# Substitutions in a nanobody against a phosphotransferase IIA component

The target is the oligo-beta-mannoside-specific phosphotransferase enzyme IIA component from Bacillota.

Target sequence: MEGMELLNFQIISNVGDAKSFLFEALKAAREEKFKEAEKFIENADESLLKAHEIHIKLLNQETQGKPIDISLLLMHAEDQMMSTELLRDITNEMLLVHKKYSNKI

Starting nanobody, numbered sequentially rather than by an antibody scheme: EVQLVESGGGVVQPGGSLRLSCAASGFTSSLYPMAWYRQAAGIERELIASIAADKVLLYVDSVKGRFTISRDNSENTMYLQMNSLRAEDTGLYYCARIGGLLAGLKYWGQGTLVTVSS

Folding the sequences together gives this model.
Amino acid sequence: MEGMELLNFQIISNVGDAKSFLFEALKAAREEKFKEAEKFIENADESLLKAHEIHIKLLNQETQGKPIDISLLLMHAEDQMMSTELLRDITNEMLLVHKKYSNKI
Amino acid sequence: EVQLVESGGGVVQPGGSLRLSCAASGFTSSLYPMAWYRQAAGIERELIASIAADKVLLYVDSVKGRFTISRDNSENTMYLQMNSLRAEDTGLYYCARIGGLLAGLKYWGQGTLVTVSS
């Protein structure tokens, strides 16, 4: 597996790791383990950063006038990346909600 | 609404320096990949530098060692420090929030003009 296919699979793999960490963060937040939840979010951010590093290589290729073949795999990689960024934002908001609920008890 | 506003452009002599700013509103810019693009007359916009979180993702070869991308999260602002400016750096500089490969999947500012001439 080489070239564009490999880069897209690497994006999907790193996004998958980030998504897994975000679900662990949500579980930890629900259990009021807020320090643990924050660490899971940090791990998710590291995985997302790796995905962005790979994605920028595709953007740089386009800037150099080399066309990028649009494929279902590329569209899947990008939709997974954007959806996981949204999930991270929601996870951070849910952490705040759980912290606020904990203080009301 | 997502908004990006570039500033800091101007006229400078070769070898000079400028610092560009990109003020973001409507979103937290440290949570998204951000980039600087430039456009010379008659040429398509080119990516020159990109940053995500606190990590630089890319400098293109033509600016590496001369330009520095950075951010100040407390001001929700991204910067481009441009040193050792050359005539070929003349152009309209845009900041962008990267959403995807297509231009319509990026959010753009209006641009700030940099002119390098003696």
């Amino acid at each position: 597996m080489e070239g564009m296919e490999l880069l897209n699979f690497q994006i999907i793999s790193n996004v998958g790791d980030a998504k897994s960490f975000l679900f662990e963060a949500l579980k930890a937040a629900r259990e009021e383990k807020f320090k643990e939840a924050e660490k899971f979010i940090e791990n998710a951010d590291e995985s997302l950063l790796k995905a962005h590093e790979i994605h920028i290589k595709l953007l740089n290729q386009e800037t150099q006038g080399k066309p990028i073949d649009i494929s279902l795999l590329l569209m899947h990689a990008e939709d997974q990346m954007m959806s996981t960024e949204l999930l991270r934002d929601i996870t951070n908001e849910m952490l705040l909600v759980h912290k606020k609920y904990s203080n009301k008890i | 609404e997502v908004q990006l506003v570039e500033s800091g452009g101007g006229v400078v002599q070769p070898g000079g320096s400028l610092r560009l700013s990109c003020a973001a509103s409507g979103f937290t810019s440290s949570l998204y990949p951000m980039a600087w693009y430039r456009q010379a007359a008659g040429i398509e916009r080119e990516l020159i530098a990109s940053i995500a979180a606190d990590k630089v993702l890319l400098y293109v070869d033509s600016v590496k060692g001369r330009f520095t991308i950075s951010r100040d999260n407390s001001e929700n602002t991204m910067y481009l420090q441009m040193n050792s400016l050359r005539a070929e750096d003349t152009g309209l500089y845009y900041c962008a929030r990267i959403g995807g490969l297509l231009a319509g999947l990026k959010y753009w500012g209006q641009g700030t003009l940099v002119t390098v001439s003696s």

Every structure and binding outcome here is a computational prediction, not a measurement.

Mutant 1. The Y32K/A52L/K55R variant is predicted to outperform the starting nanobody. In CDR1, K32 trades tyrosine's hydrogen bond to target D89 for a salt bridge with target E85. In CDR2, L52 rests against target L49 and H52, where alanine only grazed L49, and R55 keeps the salt bridge to target E53. Charge pairing and added hydrophobic contact could both help, but the pose also shifts, and no single substitution can take the credit. This becomes the template, the design on which further mutants are built.

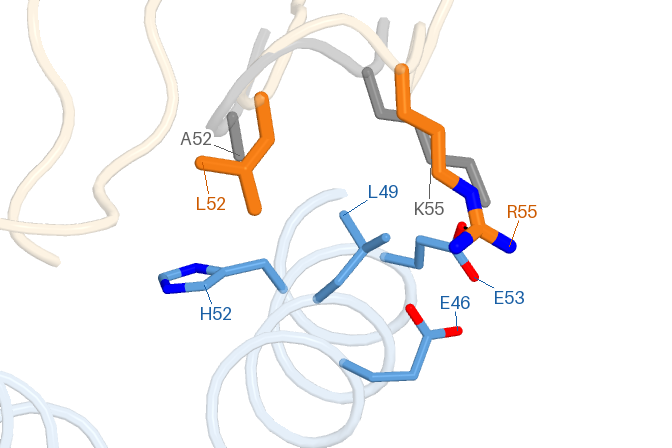
K55R and A52L beside target E46, L49, H52 and E53, with old side chains in gray, new ones in orange and target residues in blue. Here and below, any dashes link polar atoms that lie close in one sampled model; a bond that most other predictions lack is treated as absent in the text.

Mutant 2. P33S/L57M appears to impair predicted binding. The proline ring in CDR1 lies against target H52, which serine hardly reaches. In CDR2, M57 keeps leucine's contact with target E53 and picks up H52. Losing the proline's rigid surface may be the cost, though a more flexible methionine could also be responsible. The template stands.

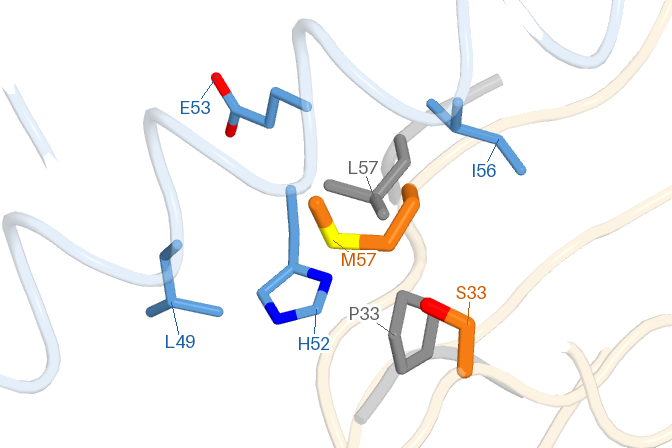
L57M and P33S with target L49, H52, E53 and I56.

Mutant 3. Predicted affinity for K106W is improved. This CDR3 lysine only brushes target L59, whereas tryptophan settles against it. Along the same loop, binder L101 gains contact with target E62, and binder L102 with target L74 and M75. A broad aromatic ring probably suits the target leucine better than a charged chain does, and may help seat the loop. W106 joins the template.

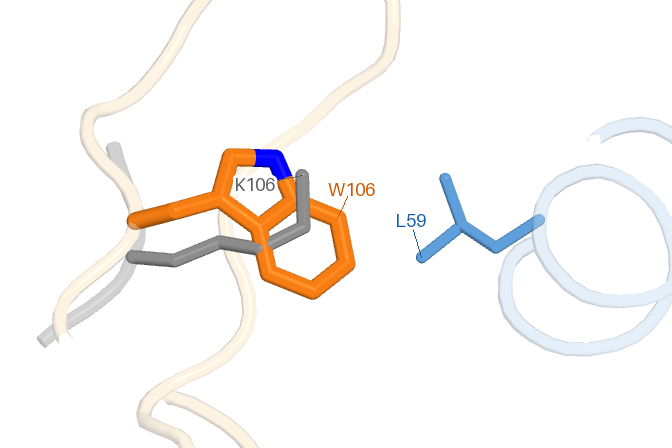
K106W next to target L59.

Mutant 4. Adding K32N to the template is expected to make binding weaker. The CDR1 salt bridge to target E85 disappears, and the shorter, neutral asparagine finds no lasting partner. Binder L101 gains contact with target I68, but that apparently cannot replace a positive charge facing this acidic patch. K32 stays.

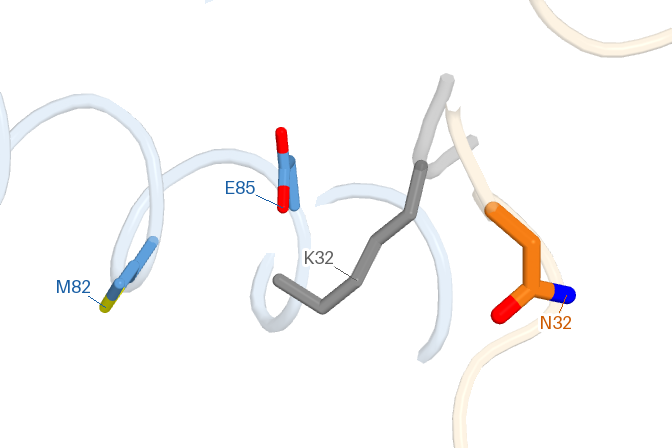
K32N with target M82 and E85.

Mutant 5. The R55N variant's modelled binding falls far below the template's. In the template, this CDR2 arginine lies along target L49 and now pairs with target E46. Asparagine does neither, and ends up loosely near target D45 and R88 as the nanobody shifts. New hydrogen bonds form elsewhere, but binder K32 loses its bridge to target E85. Asparagine may be too short to hold on to L49, and it is not kept.

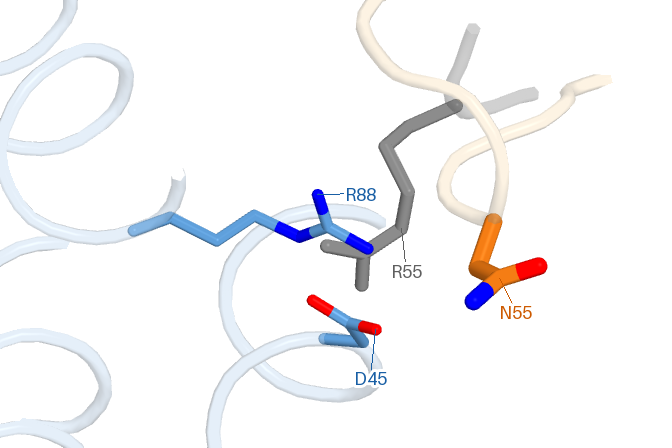
R55N near target D45 and R88, with the old binder laid onto the new pose.

Mutant 6. L57V appears to impair predicted binding severely. Leucine in CDR2 contacts target H52 and E53, while valine meets E53 and I56. Other contacts rearrange too: binder L47 loses target I56, and binder L102 loses target L74. Valine is shorter and branches next to the backbone, a shape that may fit this helix less well. The template is unchanged.

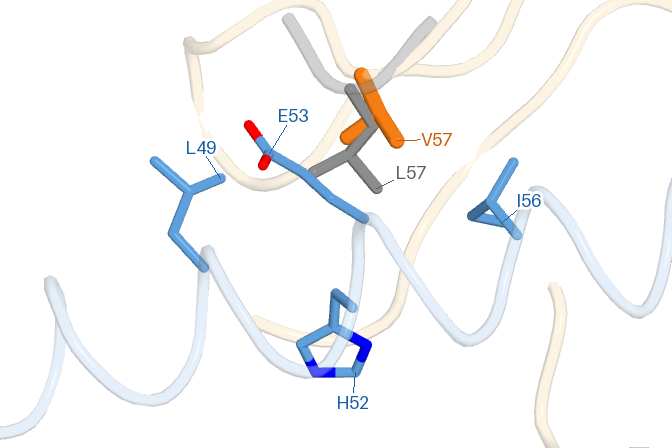
L57V among target L49, H52, E53 and I56.

Mutant 7. Computed affinity for L31D/R55Q is improved. In CDR1, leucine leaned on target L48 and R88, and aspartate now forms a salt bridge with that arginine. In CDR2, Q55 gives up the bridge to target E46 but stays against target L49. Binder K32 also pairs with target D89, and binder A103 gains contact with target E78. Better charge matching in CDR1 is a plausible cause, though neither substitution is tested alone. Both enter the template.

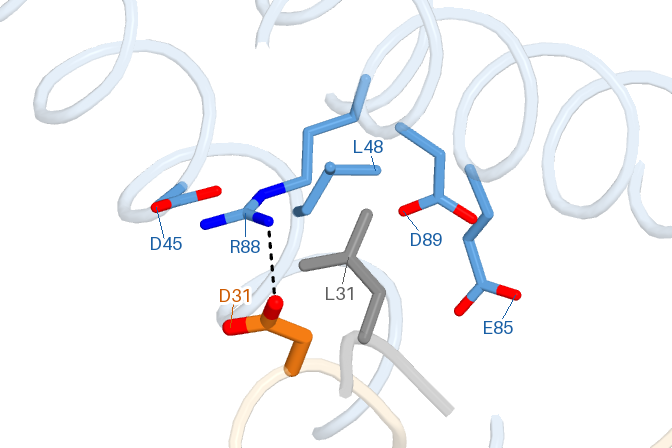
L31D with target D45, L48, E85, R88 and D89.

Mutant 8. Adding L58Q should make predicted binding much weaker. This CDR2 leucine covers target I56 and N60. Glutamine still touches I56 and even hydrogen-bonds to N60, but binder L47 loses target N60 and T63, and binder S50 loses target I56. The new hydrogen bond seems a poor exchange for a snug, largely nonpolar patch, so L58 remains.

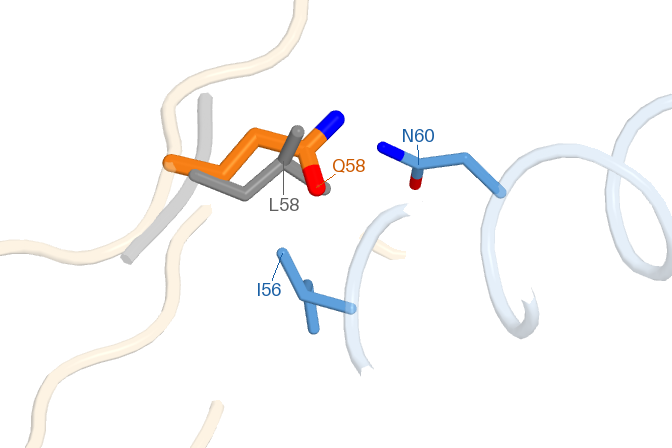
L58Q beside target I56 and N60.

Mutant 9. The V56R variant is predicted to underperform the template by a wide margin. This CDR2 valine has no consistent contact with the target, and the mutant cannot be placed reliably, so the contacts do not explain the result. The template keeps valine.

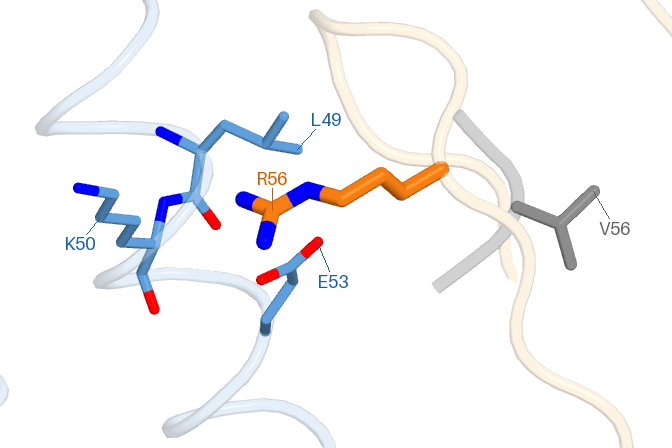
V56R laid onto the earlier design's pose, near target L49, K50 and E53.

Mutant 10. K32R/G100Y/A103Y appears to have little effect on predicted binding. R32 preserves the salt bridge to target D89. In CDR3, where glycine made only glancing contact, Y100 spreads over target H55, E78, M81 and M82 and hydrogen-bonds to E85. Y103 reaches target M75, E78, D79 and M82, but lacks alanine's backbone hydrogen bond to E78. Binder L47 also loses target T63, and binder L101 loses target L58. Gains and losses may cancel, and the template stays as it is.

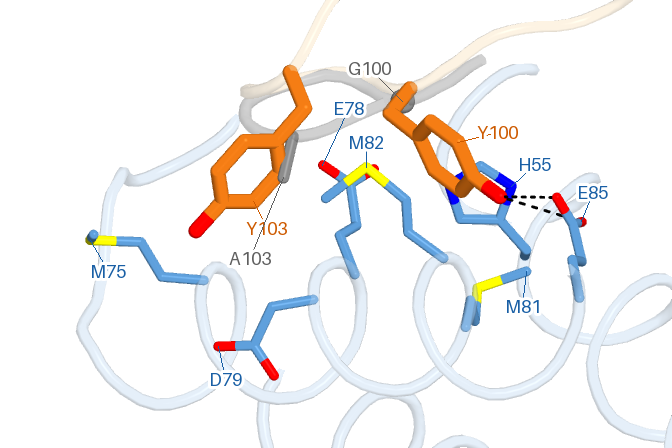
A103Y and G100Y with target H55, M75, E78, D79, M81, M82 and E85.

Mutant 11. Predicted affinity for L57I is badly compromised. In the current template, leucine sits on target E53 and I56, whereas isoleucine merely skims target L49 in a shifted pose. CDR1 loses its salt bridges to target R88 and D89, and binder P33 leaves target H52. Isoleucine matches leucine in size but branches early, like valine, which suggests that shape is what counts here. L57 is retained.

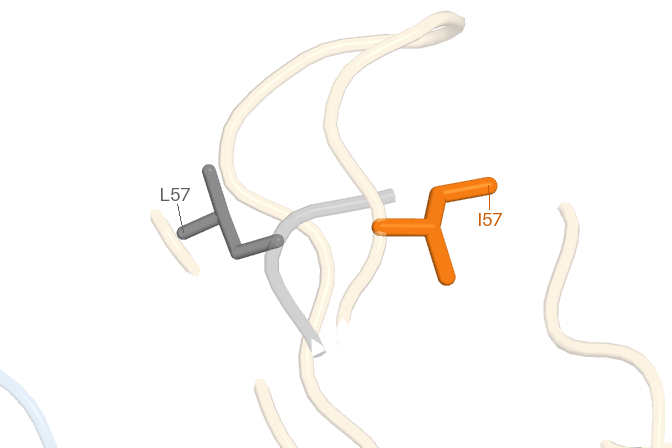
L57I, with the old binder laid onto the new pose and no target residue close enough to draw.

Mutant 12. Adding L52A/A103P is expected to weaken binding greatly. In CDR2, alanine gives up most of leucine's contact with target L49 and H52. In CDR3, P103 loses the backbone hydrogen bond to target E78, consistent with proline having no amide hydrogen to donate. Binder L101 also slips off target L58 and E62. Either substitution could account for the drop, and neither is kept.

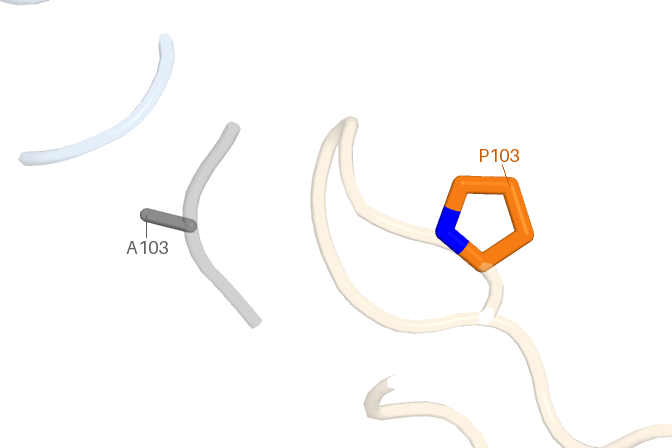
A103P, with the old binder overlaid on the new pose and no target residue near enough to show.

Mutant 13. The Q55L/L102I variant underperforms the template in predicted binding. L55 touches target L49 as glutamine did. In CDR3, I102 keeps leucine's contacts with target I70, L74 and M75, along with the backbone hydrogen bond to E78. With the same partners before and after, the contacts offer no explanation. The template carries on unchanged.

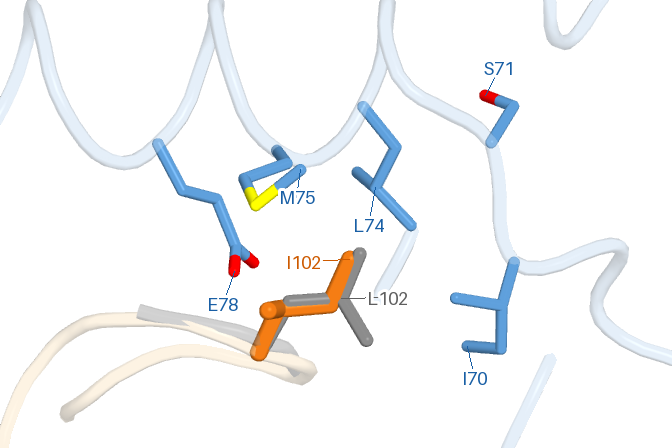
L102I among target I70, S71, L74, M75 and E78.

Mutant 14. G100R/L102K/W106I appears to impair modelled binding sharply. No dependable pose emerges, so only the old CDR3 contacts offer clues. Lysine would bring a charge to the hydrophobic patch of target I70, L74 and M75, isoleucine would offer target L59 less surface than tryptophan, and arginine would add bulk near target H55 and E78. Their effects cannot be separated, and all are dropped.

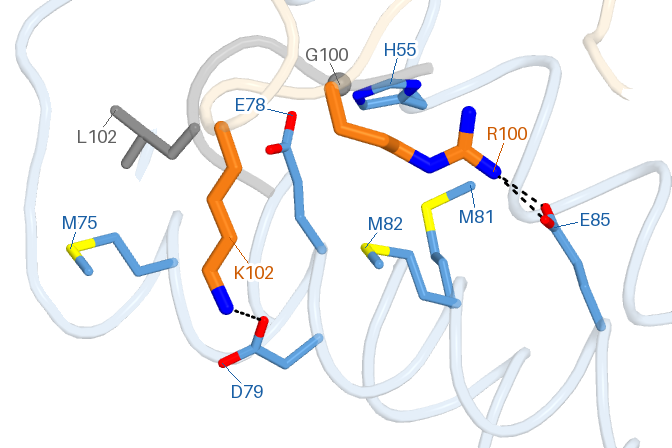
L102K and G100R with target H55, M75, E78, D79, M81, M82 and E85.

Mutant 15. Computed affinity for S50F is heavily compromised. The small CDR2 serine fits against target I56, while the phenylalanine mutant has no trustworthy placement on the target. A likely inference is that the ring is too large for the space between the proteins. S50 stays.

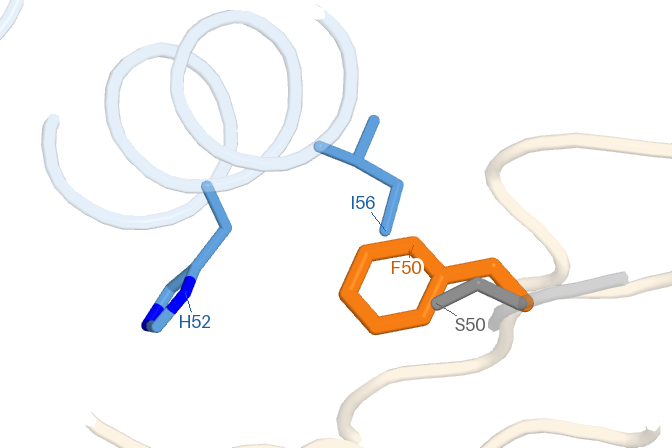
S50F beside target H52 and I56.

Mutant 16. Adding L52V/W106L should make predicted binding far weaker. V52 holds target H52 but no longer reaches L49, and L106 leaves target L59 for a faint contact with M82. Binder L102 also loses target L74, and binder A103 loses its hydrogen bond to target E78. Both replacements are hydrophobic but smaller, so reach may matter at either site or both. The template stands.

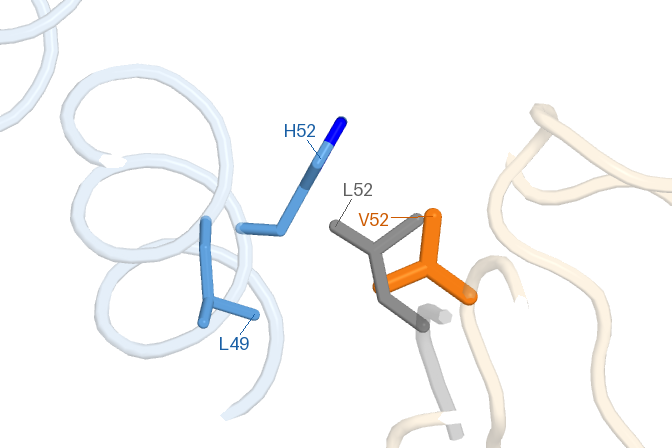
L52V with target L49 and H52.

Mutant 17. The D31N/S50R/L57R variant's predicted binding is far poorer than the template's, and its pose is too uncertain to interpret. Asparagine removes the charge that paired with target R88. The arginines put long, charged chains where binder S50 and L57 fitted against target I56, which may crowd the interface despite the acidic target E53 nearby. None is carried forward.

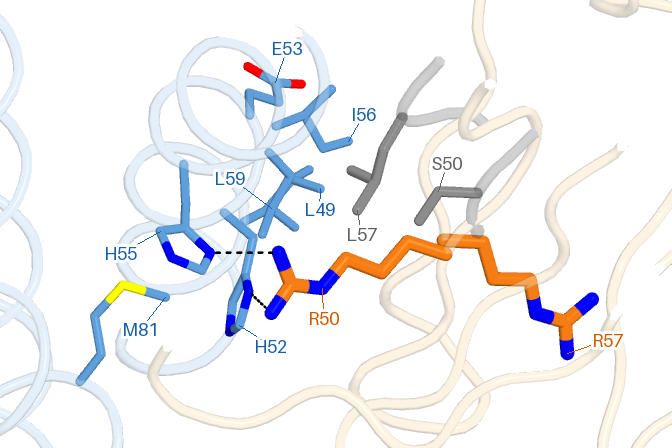
S50R and L57R with target L49, H52, E53, H55, I56, L59 and M81.

The best design in the series is mutant 7, which carries L31D/Y32K/A52L/K55Q/K106W relative to the start. It is predicted to bind far better than the starting nanobody, and its interface is modelled with confidence.

Final sequence: EVQLVESGGGVVQPGGSLRLSCAASGFTSSDKPMAWYRQAAGIERELIASILADQVLLYVDSVKGRFTISRDNSENTMYLQMNSLRAEDTGLYYCARIGGLLAGLWYWGQGTLVTVSS

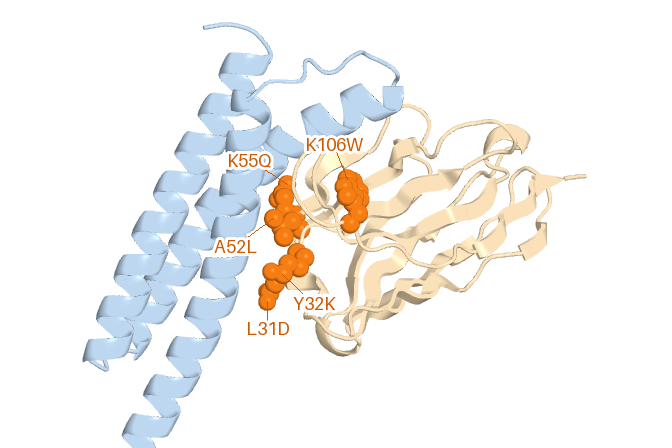
The final complex, with the target in pale blue, the binder in pale orange and side chains that differ from the start as orange spheres.

For this target, the predictions favor matched charges in CDR1 and closely fitted, mostly hydrophobic side chains elsewhere. In CDR1, that means an acid at 31 facing target R88, a base at 32 facing target E85 or D89, and proline at 33 against target H52.

Along the target helix from L49 to T63, they favor binder leucines at framework position 47 and CDR2 positions 52, 57 and 58. Binder position 50 does best kept small, and 55 with a chain such as glutamine that reaches target L49. In CDR3, L101 covers target L58, L59, E62 and I68, while L102 covers target I70, L74 and M75, and a large aromatic at 106 meets target L59. The backbone of binder residues 101 to 103 should stay free to hydrogen-bond with target E78.

The clearest things to avoid come from single substitutions: early branching at binder position 57, a bulky ring at 50, polar glutamine at 58, arginine at 56, and asparagine at 32 or 55. Combined mutants warn less directly against shrinking 52 or 106, charging 102, or placing proline at 103. Extra contact alone does not guarantee better predicted binding, which seems to depend on keeping all three loops seated together.